# Designing a minibinder against a MobB domain protein

A glutamate on a β-strand, with isoleucines and an arginine for neighbours, marks this site on a Bacteroidia protein containing a molybdopterin-guanine dinucleotide biosynthesis protein B (MobB) domain. The binder has 70 residues and meets the site with its first two helices. Nobody has measured binding here; every structure and outcome comes from a predictive model.

Target sequence: MAAKFENMLLVSGSGRNVGKTTFICRIITQNTAKKIVAIKITPHFHKTTFGLIPLHIAENYTVYEEIDRFSDKDTSLFLQAGAKRVFFIQAKDDQLEAAFGIVSTLIDPEQPVIIESAALRKIRVPNLYIFIQKKFETVKPSAHEMQKLADISVFSEEESFSIDPQTIQFNLTWKIHDHVAASH

Starting binder: NKYELYYIQYSERIEESKDDKSLLEIYKKALKDMMKEYLKEAKSEEERKLIKKVFKELIKLAEKFIKENS

Here is the predicted structure of the unmutated complex.
């Protein structure tokens, strides 16, 4: 339990299309030798797609493993980027402990984990929490509380980020590394 | 077709898990449930035959590795 939080990178954002998927994929690619587990968590229950293996189906939450490398789903893009395993959780906030607990039993407690979720922050304190927002857009009031909890805010502009995701590396913990001798 | 592409991906995942009997049992149950679900929604007899072919072969593969861990 405790070791998994030391290996947890949490990413959320101010809304759709702020570049979360691109950001996460670039981190995964930079760290492919580390056998990253990626997890996407949503409170929404949509019809599932081909390629999702049902690991646990309950009335109020679902846990899947994604194995389809050929679709444009976010979870498929994580696999294409080099994630070792990818999980997809559909759960409301009050079921998230149970749903996340199932994934915890299926992975090595020392493996690095990247999680796309705002809701998980309400029940876990990750090693590193990154909040992404578009550079020139107003953050909705509902997102302000999560933004304040983030260790770092990252500003996106198209596919560019104020912090280069390839400077984020896992070596026992998640850290942002200064890449350049000539910082500007 | 999509089922043949997914056979490749599912079989790779099963082979990567070949030494984990408890996970293979989870996968075997999931494959049986997926086959039933996809057969309910199939729109042609040709699609039904393909679903049965692909998922039965995947289930056999999982069962092979489960037996090898006995």
């Amino acid at each position: 339990m405790a070791a998994k939080f030391e290996n947890m990178l949490l990413v959320s954002g101010s809304g759709r299309n702020v570049g979360k998927t691109t950001f996460i994929c670039r981190i995964i690619t930079q760290n492919t030798a580390k056998k990253i587990v990626a997890i996407k968590i949503t409170p929404h229950f949509h019809k599932t797609t081909f390629g999702l293996i049902p690991l646990h189906i309950a009335e109020n939450y679902t846990v899947y493993e994604e194995i389809d490398r050929f679709s444009d789903k976010d979870t498929s893009l994580f696999l294409q980027a080099g994630a070792k395993r990818v999980f997809f959780i559909q759960a409301k906030d009050d079921q998230l402990e149970a749903a996340f607990g199932i994934v915890s039993t299926l992975i090595d407690p020392e493996q690095p984990v990247i999680i796309e979720s705002a809701a998980l922050r309400k029940i876990r304190v990750p090693n590193l929490y990154i909040f992404i927002q578009k550079k020139f857009e107003t953050v909705k009031p509902s997102a302000h509380e999560m933004q304040k909890l983030a260790d770092i805010s990252v500003f996106s502009e198209e596919e560019s980020f104020s912090i280069d995701p390839q400077t984020i590396q896992f070596n026992l913990t998640w850290k942002i590394h200064d890449h350049v001798a000539a910082s500007h | 077709n999509k089922y043949e592409l997914y056979y490749i991906q599912y079989s790779e995942r099963i082979e990567e898990s070949k030494d984990d009997k408890s996970l293979l049992e989870i996968y075997k149950k999931a494959l049986k449930d997926m086959m039933k679900e996809y057969l309910k929604e199939a729109k042609s007899e040709e699609e039904r035959k393909l679903i049965k072919k692909v998922f039965k072969e995947l289930i056999k593969l999982a069962e092979k590795f489960i037996k090898e861990n006995s």

All mutations are in the binder, and each variant is built on the running best.

## Helix 1 and the target's strands and loops

True or false: E16D would outperform the running best, here the starting design. False, the two are predicted to tie. Neither side chain keeps a steady hold on the target from this spot on helix 1, so shortening it has little to change. The starting design stays.

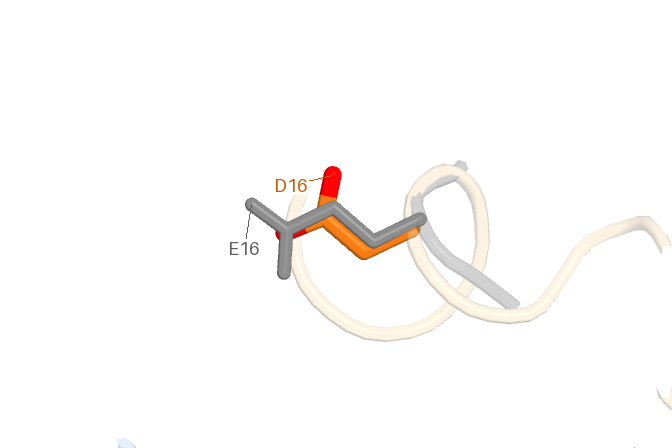
E16D, with no target residue near enough to draw; close-ups show the old side chain in gray, the new in orange and any target residues in blue. Each close-up shows one of several predicted models, with close polar atoms joined by dashes; the discussion ignores those that don't recur across predictions.

What would you expect Q9D to do to binding? Weaken it greatly, the model predicts. Q9, on helix 1, lies against the target's I67, D68 and F70 and hydrogen-bonds to the backbone of R69. Aspartate trades all this for a salt bridge with R69. Although the binder's R13 and E16 also pick up the target's K84, the new polar contacts apparently cannot replace glutamine's fit.

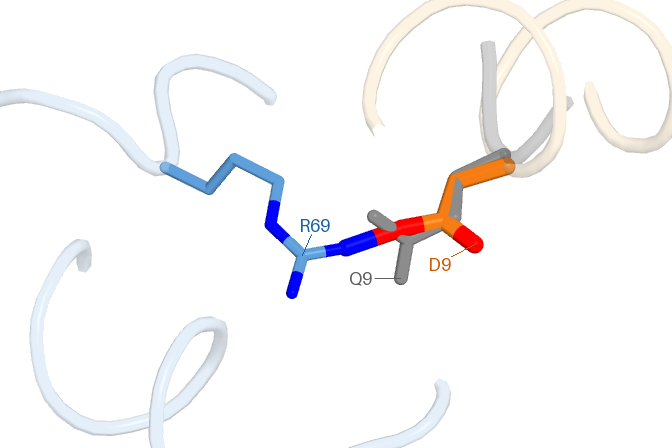
Q9D beside the target's R69, with the old binder laid onto the new pose.

Is R13W expected to bind better or worse than the running best? Much worse. R13, on helix 1, forms a salt bridge with the target's E65 and rests against I67 and R85, despite sharing the latter's charge. With tryptophan, the model cannot place the binder reliably. Both the lost charge and the rigid bulk may contribute.

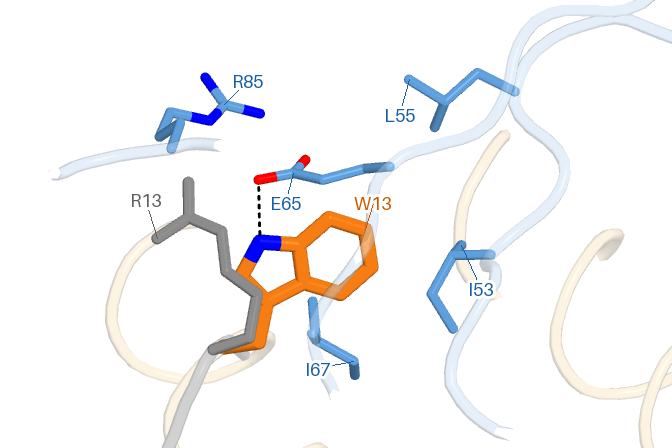
R13W among the target's I53, L55, E65, I67 and R85.

Would Y10F change how the binder holds the target? Yes, it is predicted to bind more strongly. Either ring packs from helix 1 against the target's I53 and I67, and the binder's Y6 now also reaches G51 and I67. Removing the hydroxyl probably suits these greasy isoleucines, which offer it no hydrogen bond. Y10F is carried forward.

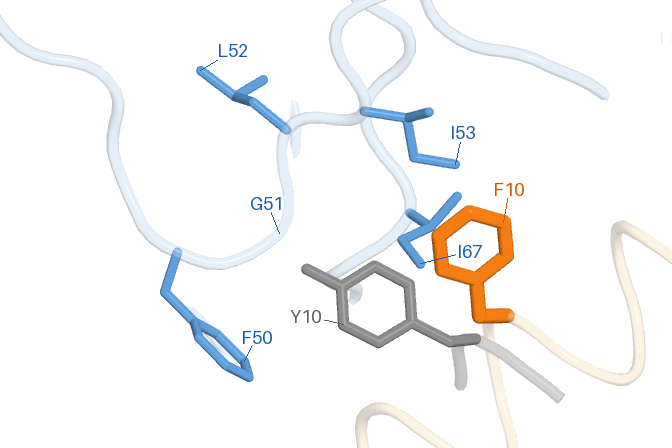
Y10F with the target's F50, G51, L52, I53 and I67.

True or false: R13Q would beat the running best. False, it is predicted to fall far behind. The salt bridge to the target's E65 becomes a neutral hydrogen bond, and the contact with R85 goes. The binder shifts, with K2 and Y6 moving from the target's F50 to F70. A hydrogen bond alone seems a poor substitute for arginine's charge and reach.

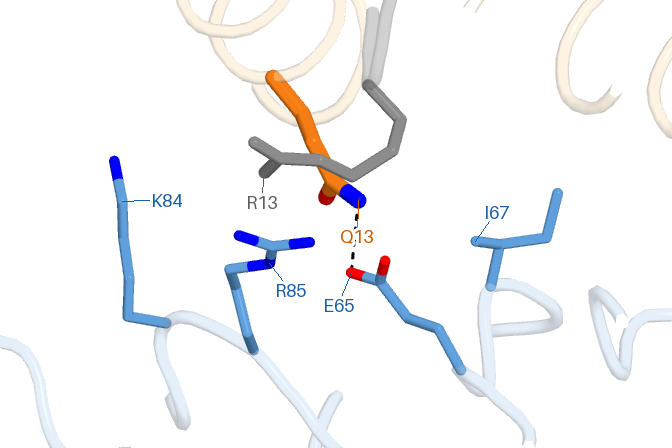
R13Q with the target's E65, I67, K84 and R85.

## Helix 2 and its neighbours on helix 1

What is A30L likely to do to binding? Weaken it severely, by the prediction. A30 sits on helix 2 directly against the target's P54, and leucine leaves the binder without a dependable pose. The likely reason is that the helix passes too close to the proline to admit a larger side chain.

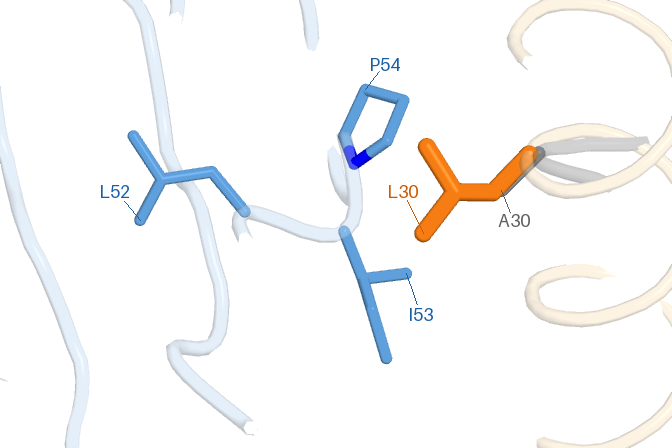
A30L, laid onto the earlier design's pose, near the target's L52, I53 and P54.

Would F10Y together with E41F bind better or worse? Far worse, in the model. Tyrosine still touches the target's I53 and I67, but restores the hydroxyl whose removal helped earlier. On helix 2, F41 gives up glutamate's salt bridge with the target's K47 and finds no lasting partner. Both mutations may cost something, and this variant cannot separate them.

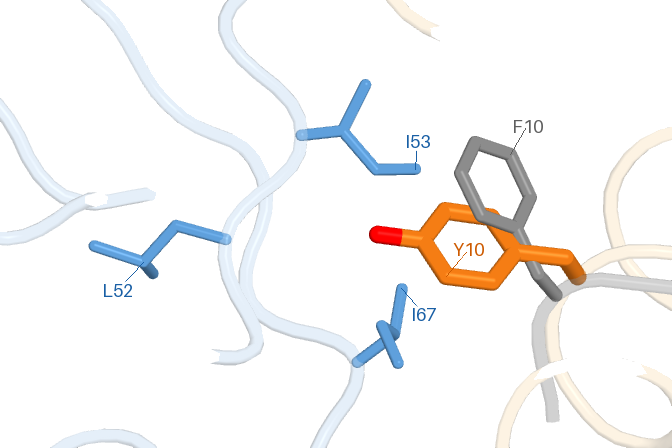
F10Y with the target's L52, I53 and I67.

Would R13M bind any differently from the running best? Yes, more weakly, the model suggests. Methionine packs against the target's I53 and E65 but cannot form arginine's salt bridge, and the binder's E41 also loses the target's K47. The drop is smaller than with glutamine or tryptophan, perhaps because a flexible nonpolar chain mimics arginine's stem. R13 stays.

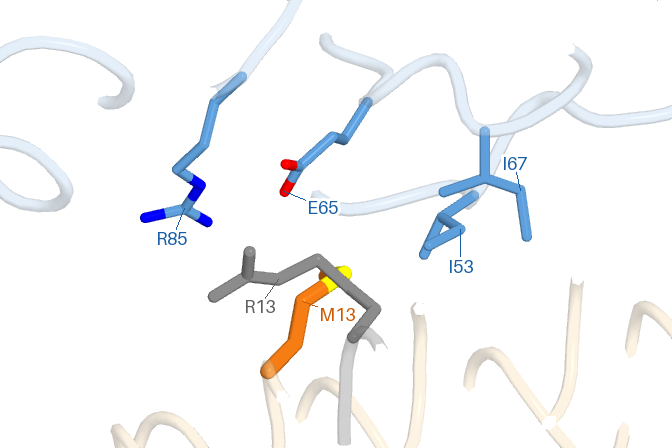
R13M with the target's I53, E65, I67 and R85.

True or false: Y27H would outdo the running best. False, its predicted binding is much weaker. From helix 2, Y27 covers the target's I53 and L55 and hydrogen-bonds to E65 and R85. Histidine only grazes I53, P54 and L55. The pose shifts, and the binder's I26 and M34 lose the target's L55 and P54, respectively. The smaller ring seems unable to span both the nonpolar and the charged residues.

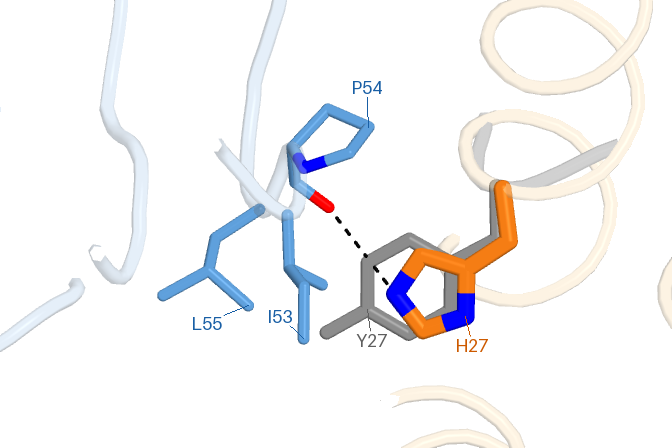
Y27H near the target's I53, P54 and L55, with the old binder laid onto the new pose.

## The edges of the interface

What would you expect from E16D now that the binder carries F10? Stronger binding, according to the model. In this background both glutamate and aspartate form a salt bridge with the target's K84, and the binder's Y38 gains a hydrogen bond to the backbone of the target's G51. The shorter acid may hold the lysine in a better position, though the contacts do not settle this. A mutation that earlier made no difference is now carried forward.

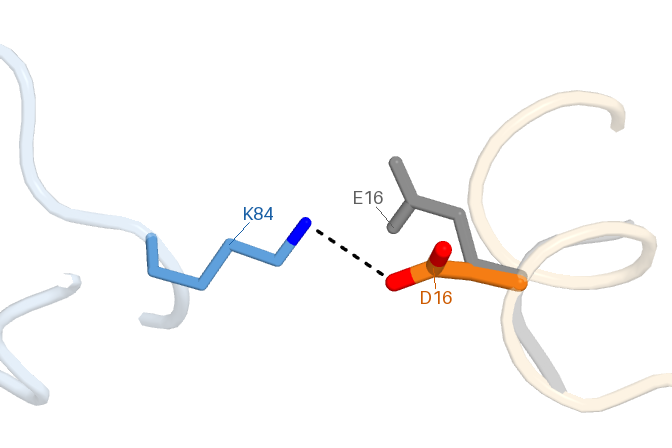
E16D beside the target's K84.

Does E41M bind better or worse than the running best? Much worse, it is predicted. As with phenylalanine, the salt bridge to the target's K47 disappears and the new side chain makes no stable contact. This time the mutation comes alone, suggesting that an acid serves this end of helix 2 better than a nonpolar residue.

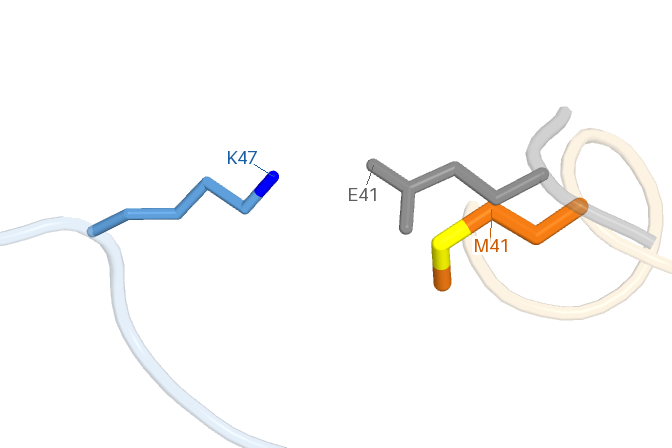
E41M near the target's K47.

## Across the hydrophobic patch and its rim

Would F10R make a difference to binding? Yes, the model makes it far weaker. Arginine keeps the target's I67 and hydrogen-bonds to the backbone of F50, but leaves I53. The binder's Y3 loses that same F50, and Y6 loses G51 and I67. Like the comparison with tyrosine, this suggests that the isoleucines prefer a wholly nonpolar partner.

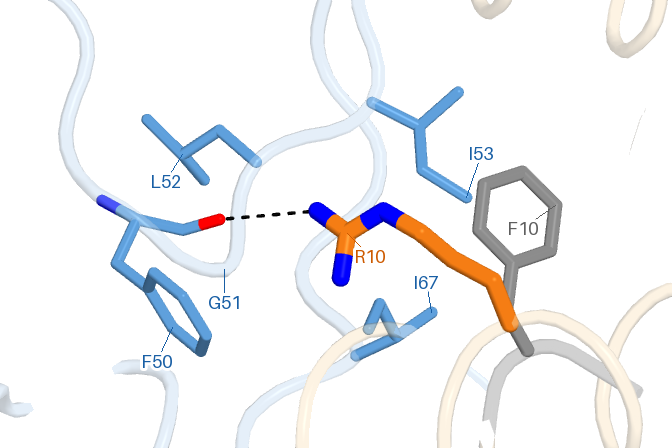
F10R with the target's F50, G51, L52, I53 and I67.

True or false: L23F with A30D would outperform the running best. False, the pair is predicted to do far worse. On helix 2, L23 only brushes the target's R85 and L106, while A30 lies against P54. After both mutations, no trustworthy pose emerges. A larger, charged residue against the proline is a plausible cause, given the A30L result, but L23F may share the blame.

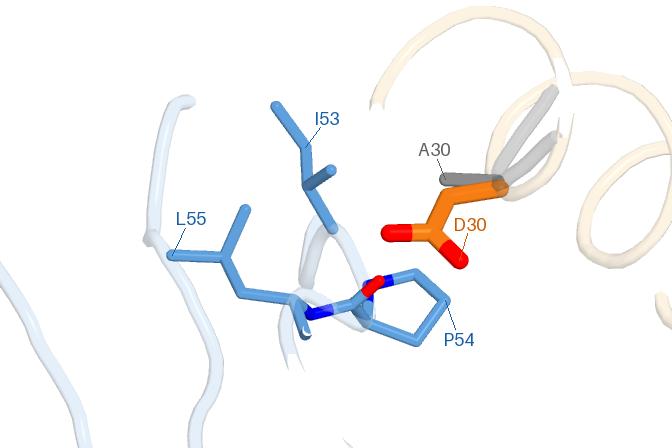
A30D, laid onto the earlier design's pose, near the target's I53, P54 and L55.

What should Q9H plus E12W do to binding? Weaken it sharply, in the prediction. Q9 packs against the target's I67, R69 and F70 and hydrogen-bonds to both the backbone and side chain of R69, while histidine merely rests against R69. One turn along helix 1, W12 drops glutamate's salt bridge to that arginine and makes no steady contact. Both loosen the hold on this loop, so neither can be singled out.

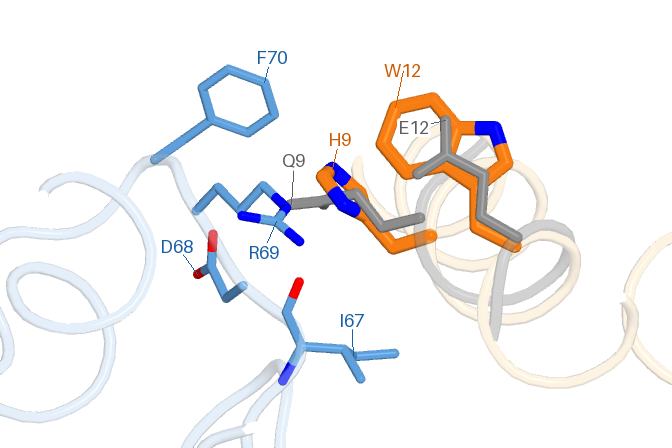
Q9H and E12W with the target's I67, D68, R69 and F70.

Would Y6F combined with L50E bind better or worse? Better, the model predicts. On helix 1, F6 keeps the target's F50 and I67 and exchanges G51 for I53. The binder's M34 also gains I53, while Y38 loses its hydrogen bond to G51. The binder's position 50, on helix 3, makes no steady target contact as either residue. Closer nonpolar packing could explain the gain, but neither mutation is tried alone. Both are kept.

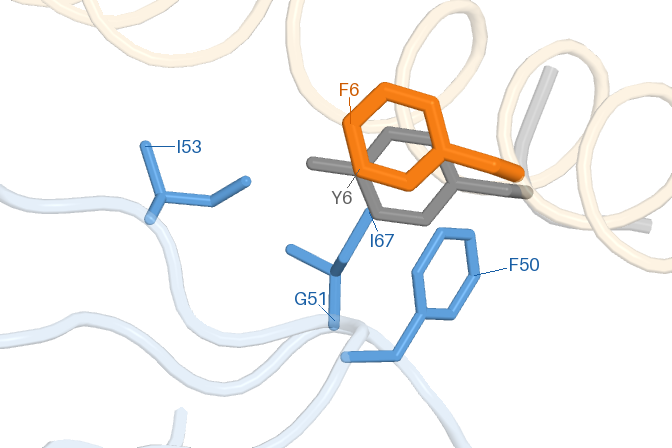
Y6F with the target's F50, G51, I53 and I67.

## The whole interface

That last variant is the best overall. It carries Y6F, Y10F, E16D and L50E, has a confidently modelled interface, and is predicted to bind far better than the starting design.

Final binder: NKYELFYIQFSERIEDSKDDKSLLEIYKKALKDMMKEYLKEAKSEEERKEIKKVFKELIKLAEKFIKENS

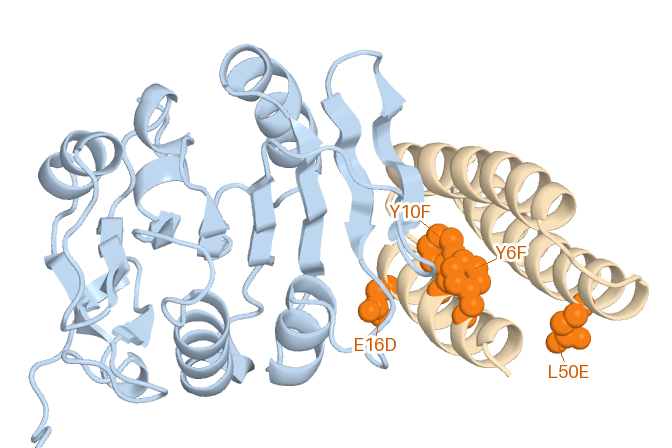
The final complex, with the target in pale blue, the binder in pale orange and side chains that differ from the start as orange spheres.

What does this target want from a binder? The predictions favor nonpolar cover for its F50, I53 and I67, supplied by the binder's F6 and F10, with the firmer evidence at position 10. Along helix 2, they favor a small residue at 30 against the target's P54, flanked in the final design by I26 on the target's L55 and M34 on I53 and P54.

Around that patch, they favor long polar side chains that both pack and bond: Q9 to the backbone of the target's R69, R13 to its E65, and Y27 to its E65 and R85. Acids suit the edges. Aspartate at 16 pairs with the target's K84, and glutamate is preferred at 41, although its bridge to the target's K47 is not among the final design's contacts.

The predictions argue against a hydroxyl or charge at binder position 10, extra bulk at 30, an uncharged residue at 13, a shorter side chain at 9 or 27, and a nonpolar replacement at 41.